Q: The target is the M protein trans-acting positive regulator (MGA) HTH domain protein of Streptococcus ictaluri: MKIDHLMTKDRSAQYQMMRSLHKVKNGLALKDLMTQLKLSKVTLIKYIDQLNHLFKDKEIVACLSSDEDSLYLEMSTYLSWTSIQSLLLEDSLSYQNE

The starting antibody Fv is: VH: QVQLQESGPGLVKPSETLSLTCTVSGGSLSSRGSSWGWIRQPPGKGLEWIGSIDYDGITNYNPSLKSRVTISVDTSKNQFSLKMNSMTAADTAVYYCARERRLVLLDGERRDIQFVNYWGQGTLVTVSS VL: QSALTQPPSVSGAPGQRVAISCTGSSANIGGGYGVHWYQQLPRTAPKLLIYGNNRRASGVPDRFSGSQSGTSASLVITGLQPEDEADYFCQSYDSSLDILVFGTGTKVTVL

Folding the sequences together gives this model.
Amino acid sequence: MKIDHLMTKDRSAQYQMMRSLHKVKNGLALKDLMTQLKLSKVTLIKYIDQLNHLFKDKEIVACLSSDEDSLYLEMSTYLSWTSIQSLLLEDSLSYQNE
Amino acid sequence: QVQLQESGPGLVKPSETLSLTCTVSGGSLSSRGSSWGWIRQPPGKGLEWIGSIDYDGITNYNPSLKSRVTISVDTSKNQFSLKMNSMTAADTAVYYCARERRLVLLDGERRDIQFVNYWGQGTLVTVSS
Amino acid sequence: QSALTQPPSVSGAPGQRVAISCTGSSANIGGGYGVHWYQQLPRTAPKLLIYGNNRRASGVPDRFSGSQSGTSASLVITGLQPEDEADYFCQSYDSSLDILVFGTGTKVTVL
């Protein structure tokens, strides 16, 4: 899927982060995500905070939680991956709305 | 920070049932990738995993102990418990409650690992008449 | 058996290097489940030291390192300090028994 080419740079990184977490069902090491996405720890934490804020603002029942050197995604069983994907694409397109 | 605290009796008579409770603070029993377990250590000896209950309520027990062990949760109190029937002198040990974490490492081939990231302080249980 | 094998004790003088072996089987260490290490100071609970073979837990000095090869693993302490005197346990997951399996424990003595 080429959906990440329709997003801002920040949202594309956040989309890849969410996709990786969704695939594994368990947590992922922060170091591995930083390497995969070529991000600093500071930037990764910033993206986590932004995503959690977005979920709260849009009343999406999902949360990213960190535990020392790991990151976990918690999602409602009612929430589909497609809903997350659409949320991130929609938000990116709104930013670019001219 | 997650903190774990054991509570229960320190003395149990032979053939009776041990009942221990672990109170969890700083985290939820329902957090994904977590299991809540019990591990014991006889005096001067090594560690033996007793069993755990995961965030979905699925239990897993050491086969050597499974006939005597029940682990349960009380989400309203954020507590989980151990019951062990038919105690004998061989069951005298320090009992630890523990938080187990599941994590995927991607620094090469995918590795699914499971380890204990938080331990309670432990409570000594002596089985004596 | 449901235990990983470790030497009962190792010793070293301050500043020296000690290594602790942990030996299992293809059902656990050899199966890609990682090896984790715990430090147990006298009269205290164990504390996570290393996870995933070689990753230090938060606050653990870099003089502690771990590795795994085949069905065996090793914890190495360089620059040995008096406060490193403790019991050390390895741990993995055993897929044949579906349990967490601990090592027999190694007492490190600082001379």

Where is the site?

A: It spans target loops around Val24–Ala29 and Glu68–Asp69, helical residues including Asp32 and Gln36, and strand residues including Asp67, Ser70, Tyr72 and Glu74. H: and L: mark the antibody's heavy and light chains, each numbered sequentially; unprefixed residues are the target's. Structures and binding effects alike are predictions and may be mistaken.

Q: What do L:R56Q and L:S58T do in CDR-L2?

A: The ranking is essentially unchanged, so the start, which has no reliable placement on the target, stays. L:Gln56 finds no lasting partner, and L:Thr58 only grazes Glu68.

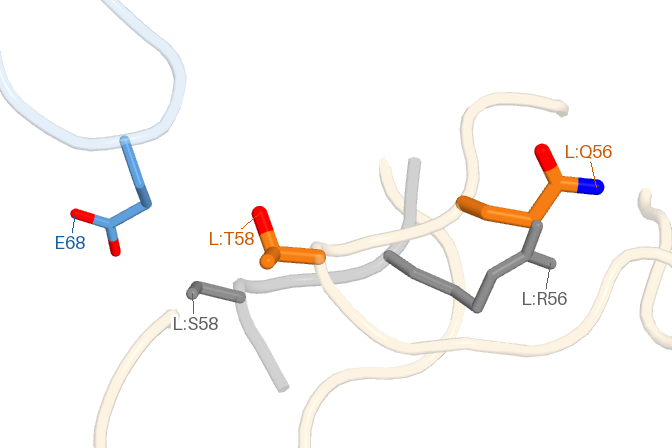
L:S58T and L:R56Q with target Glu68; close-ups show old side chains gray, new ones orange and target residues blue. These views use one predicted model apiece and draw its polar contacts as dashes; the text follows the consensus of the predictions, so the two can differ.

Q: And H:R101K in CDR-H3?

A: It ranks better and becomes the best design so far. The antibody now has a defined placement, with H:Lys101 forming salt bridges to Asp67 and Asp69 and a hydrogen bond to Ser70. Arginine is also positive, so lysine's compact tip may simply fit this acidic turn better.

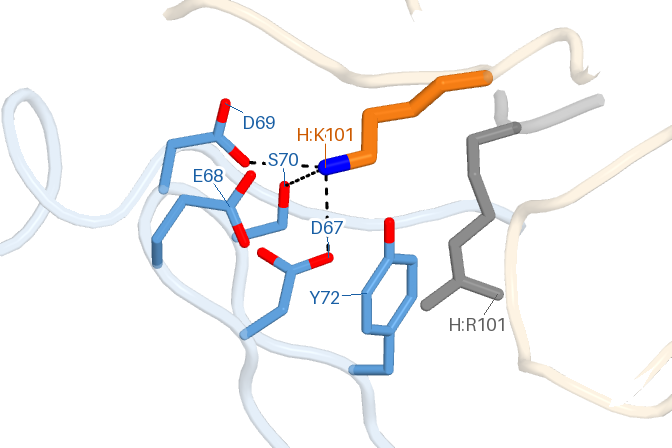
H:R101K with target Asp67, Asp69 and Ser70.

Q: What about H:R32S in CDR-H1 with L:R55Y in CDR-L2?

A: The pair is predicted to bind worse and is dropped. H:Arg32 lies against Tyr72 and pairs with Glu74, while L:Arg55 pairs with Asp32. Neutral replacements cannot form those salt bridges, which may be why the docking becomes uncertain.

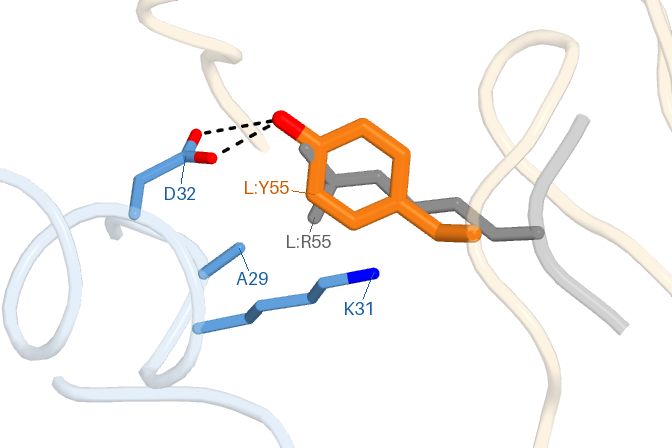
L:R55Y with target Ala29, Lys31 and Asp32.

Q: How do H:K101L and H:V104W fare in CDR-H3?

A: They rank far worse, with no dependable placement. Leucine cannot reproduce H:Lys101's salt bridges. H:Val104 rests against Val24 and Leu28, its backbone hydrogen-bonded to those of Gly27 and Ala29, and tryptophan may crowd that arrangement. Either substitution could be responsible.

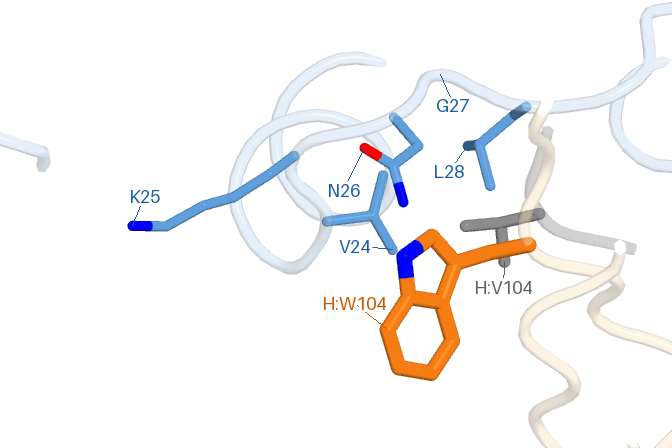
H:V104W with target Val24, Gly27 and Leu28.

Q: What does H:L103I do?

A: It is expected to reduce affinity. H:Leu103 nestles against Gly27, Leu28, Ala29 and Ser70; with isoleucine, the docking is unsettled. Branching next to the backbone may suit this spot poorly.

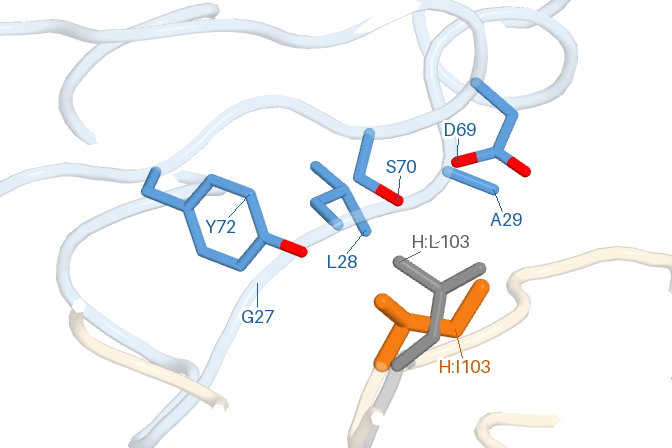
H:L103I with target Gly27, Leu28, Ala29 and Ser70.

Q: And its neighbor in the loop, with H:L105Y?

A: That ranks far worse and loses the defined placement. H:Leu105 only brushes Ala29 and Asp32, so its contacts do not explain the size of the drop.

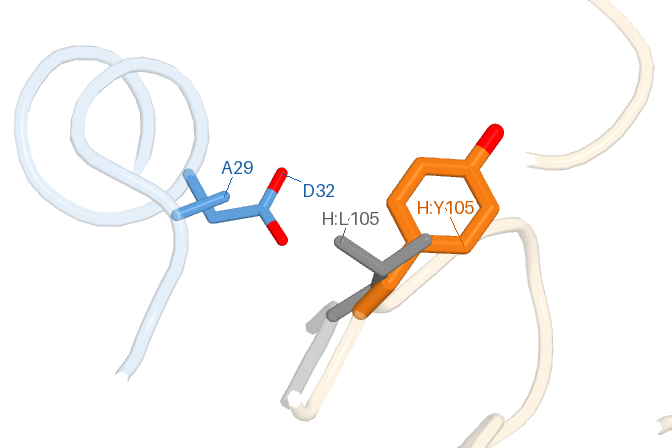
H:L105Y with target Ala29 and Asp32.

Q: What about H:R102K with the framework substitution L:Y51S?

A: Together they are predicted to bind worse, and the docking is unclear. H:Arg102 leans on Asn26, while L:Tyr51 skims Asp69. Shortening either might remove support.

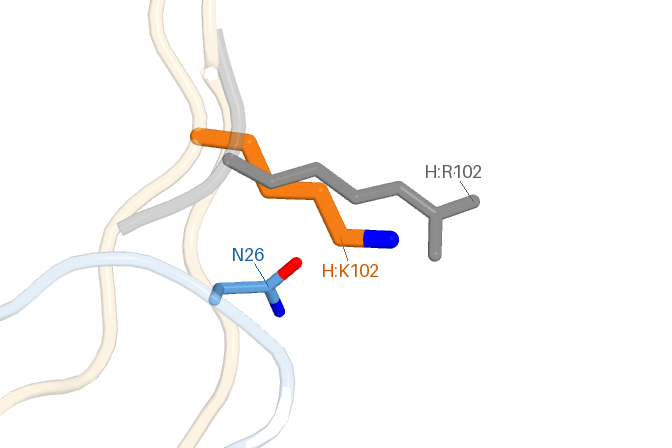
H:R102K with target Asn26.

Q: How does H:G33M in CDR-H1 fare with H:R102N?

A: This ranks better, and both carry forward. H:Gly33 hardly reaches Tyr72, whereas methionine spreads across Gly27, Asp67, Ser70, Leu71 and Tyr72. H:Asn102 keeps only a faint touch on Asn26. Elsewhere, H:Arg110 gains a hydrogen bond to Val24's backbone, and H:Leu103 leaves Gly27. Methionine filling empty space is a plausible cause, though not isolated.

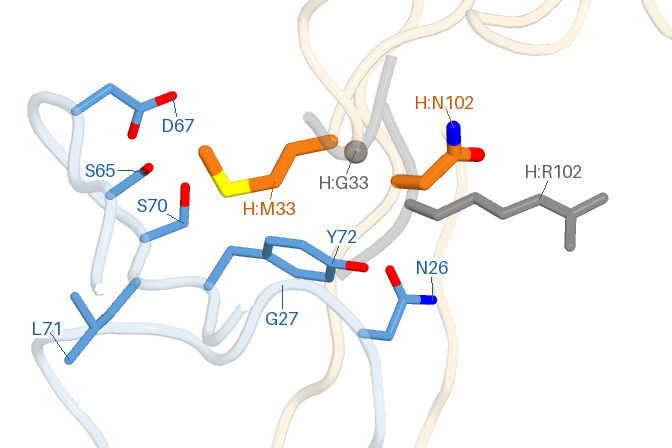
H:G33M and H:R102N with target Asn26, Gly27, Asp67, Ser70 and Tyr72.

Q: What happens with H:L106M and H:N117R in CDR-H3?

A: They are expected to enhance affinity and join the best design so far. Methionine gives up leucine's Val24 contact, keeps Leu28 and the hydrogen bond to Asp32, and adds one to Gln36, both involving backbone. H:Asn117 merely grazes Glu68, but arginine forms salt bridges with Glu68 and Asp69. These gains may outweigh H:Lys101 losing its Asp69 bridge and H:Leu103 leaving Leu28.

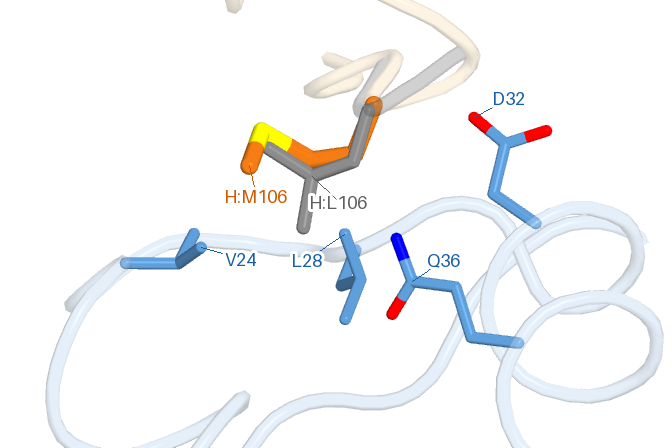
H:L106M with target Val24, Leu28, Asp32 and Gln36.

Q: And H:F115D, also in CDR-H3?

A: It ranks far worse, without a trustworthy placement. H:Phe115 has no consistent target contact, so lost contacts are no explanation. Aspartate might disturb the loop or be repelled by the acidic turn.

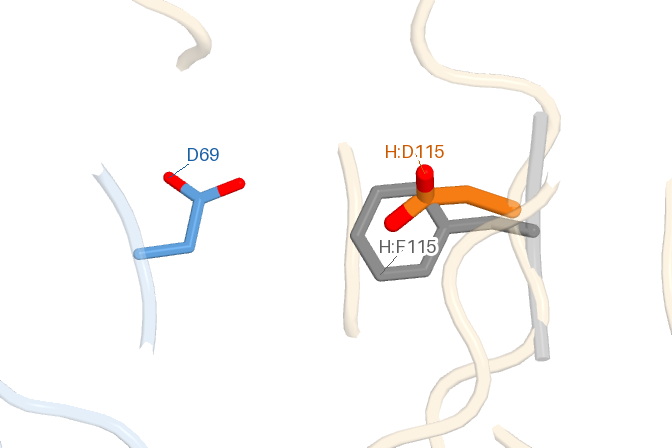
H:F115D, laid onto the earlier design's pose, with target Asp69.

Q: What of H:R110K and H:D112E in the same loop?

A: The variant is predicted to bind worse. H:Arg110 rests on Val24 and hydrogen-bonds to its backbone; lysine only brushes Lys23 and Val24. The longer H:Glu112 turns a faint Asn26 contact into a hydrogen bond, and H:Met33 and H:Val104 gain contacts, but apparently these do not compensate.

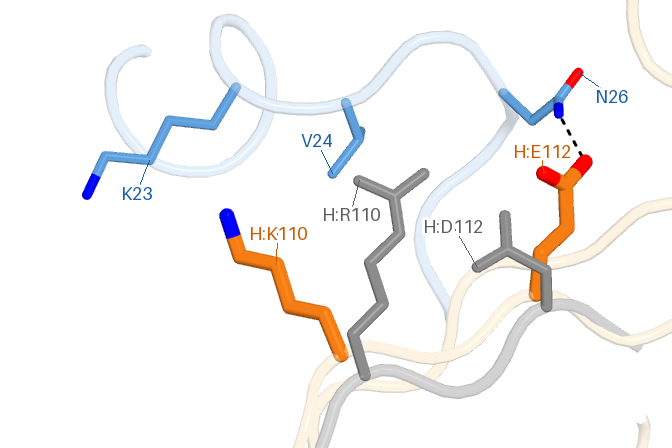
H:R110K and H:D112E with target Lys23, Val24 and Asn26.

Q: How does H:V104I compare?

A: It ranks worse. Isoleucine preserves the backbone pairing with Gly27 and Ala29 but trades Val24 contact for Gly27. H:Arg110 also stops resting on Val24, and H:Met33 shifts from Gly27 toward Ser65 and Ser66. The extra bulk may nudge the loop away from Val24.

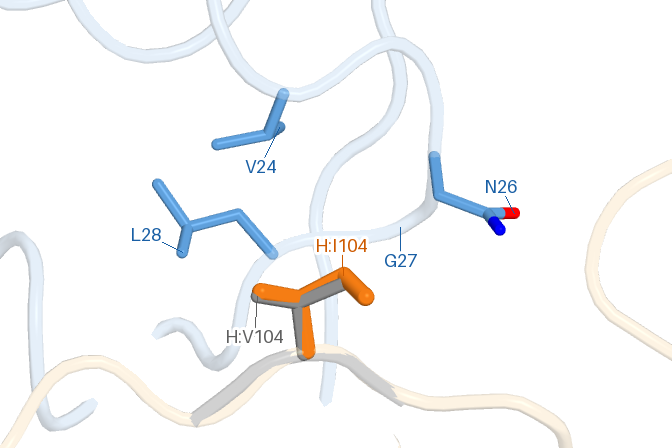
H:V104I with target Val24, Asn26, Gly27 and Leu28.

Q: What about H:L103T with H:L105V?

A: They rank far worse, leaving the docking unresolved. H:Leu103 sits against Ala29 and Ser70, and H:Leu105 lightly meets Ala29 and Asp32. Both replacements are shorter and branch beside the backbone, which may spoil the fit.

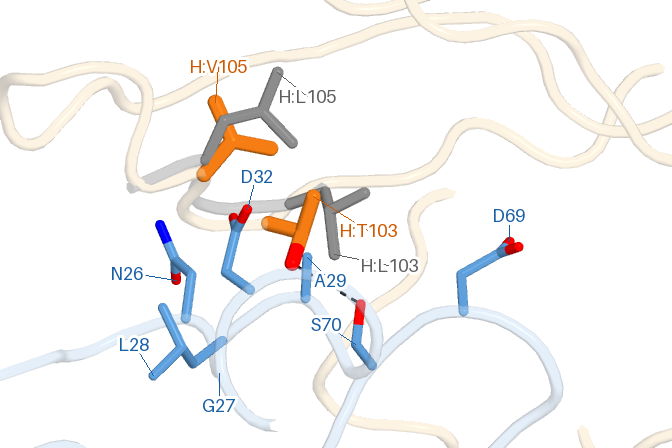
H:L103T and H:L105V with target Ala29, Asp32 and Ser70.

Q: And H:L103F alone?

A: It is predicted to bind far worse, with no reliable placement. In this design, the ring may fit poorly where leucine meets Ala29 and Ser70.

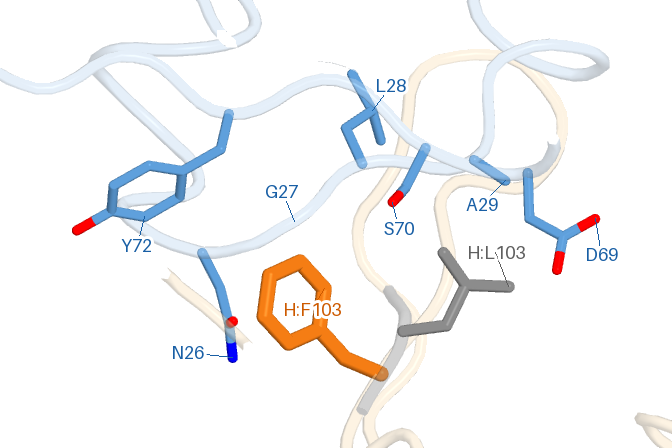
H:L103F, laid onto the earlier design's pose, with target Ala29 and Ser70.

Q: What do H:N102R and H:Y118S do in CDR-H3?

A: They rank better and are kept. The restored arginine leans on Asn26, which H:Asn102 no longer reliably reaches, while serine gives up H:Tyr118's hydrogen bond to Glu68. H:Met33 moves from Gly27 onto Ser65, Ser66 and Asp67; H:Val104 leaves Asn26, and H:Arg110 loses its Val24 hydrogen bond. With such mixed changes, neither substitution can take the credit.

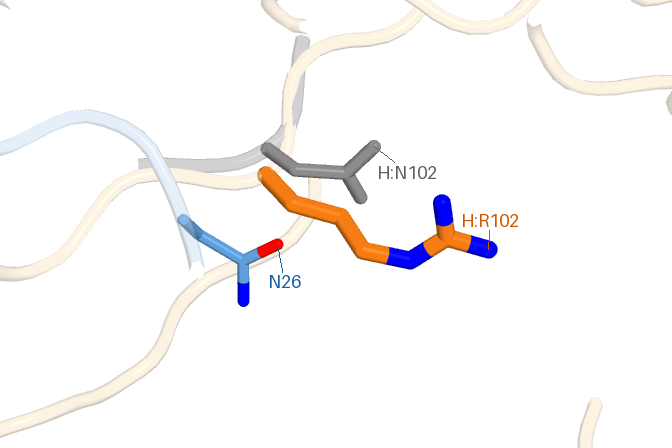
H:N102R with target Asn26.

Q: What about H:L103F together with H:F115L?

A: The pair ranks about the same and is not adopted. Phenylalanine keeps leucine's contacts with Ala29, Asp69 and Ser70 and adds Gly27, while H:Leu115 loses a faint touch on Asp69. Hydrogen bonds from H:Lys101 to Ser70 and H:Asp107 to Asp32 disappear. The ring's tolerance here could reflect H:F115L or the previous trial's substitutions.

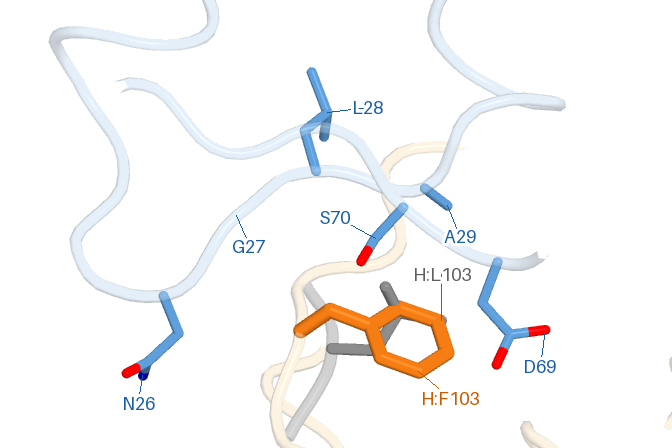
H:L103F with target Gly27, Ala29, Asp69 and Ser70.

Q: Which design is best overall?

A: It carries H:G33M, H:R101K, H:L106M, H:N117R and H:Y118S, ranks far better than the start, and has a confidently predicted interface: VH: QVQLQESGPGLVKPSETLSLTCTVSGGSLSSRMSSWGWIRQPPGKGLEWIGSIDYDGITNYNPSLKSRVTISVDTSKNQFSLKMNSMTAADTAVYYCAREKRLVLMDGERRDIQFVRSWGQGTLVTVSS VL: QSALTQPPSVSGAPGQRVAISCTGSSANIGGGYGVHWYQQLPRTAPKLLIYGNNRRASGVPDRFSGSQSGTSASLVITGLQPEDEADYFCQSYDSSLDILVFGTGTKVTVL

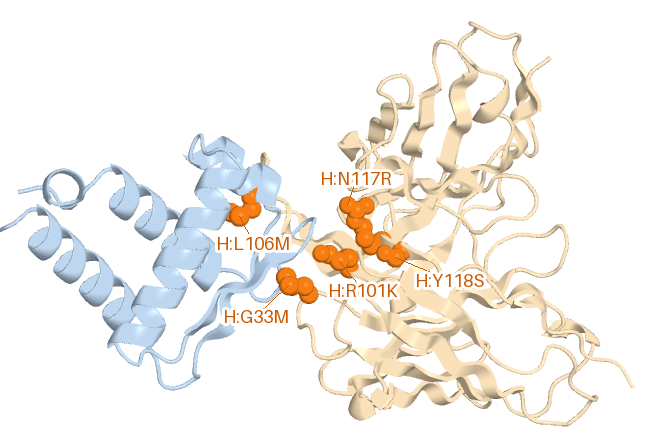
The final complex, target pale blue and antibody pale orange, with side chains that differ from the start as orange spheres.

Q: What does this target want from a binder?

A: The predictions favor positive side chains facing its acidic residues: H:Arg99, H:Lys101 and H:Arg117 around Asp67–Asp69, H:Arg32 at Glu74, and L:Arg55 at Asp32. Only H:Lys101's benefit is shown by a lone substitution.

They also favor closely fitting nonpolar residues: H:Met33 along Ser65–Asp67 and Tyr72, H:Leu103 against Ala29 and Ser70, H:Met106 against Leu28, and a small H:Val104 against Val24 and Leu28, its backbone paired with Gly27 and Ala29. H:Arg102 covers Asn26.

They disfavor neutralizing the salt-bridging residues, enlarging H:Val104, branching beside the backbone at H:Leu103, and making H:Phe115 acidic. H:Leu105 is also best retained: a position with little target contact is not necessarily free to change.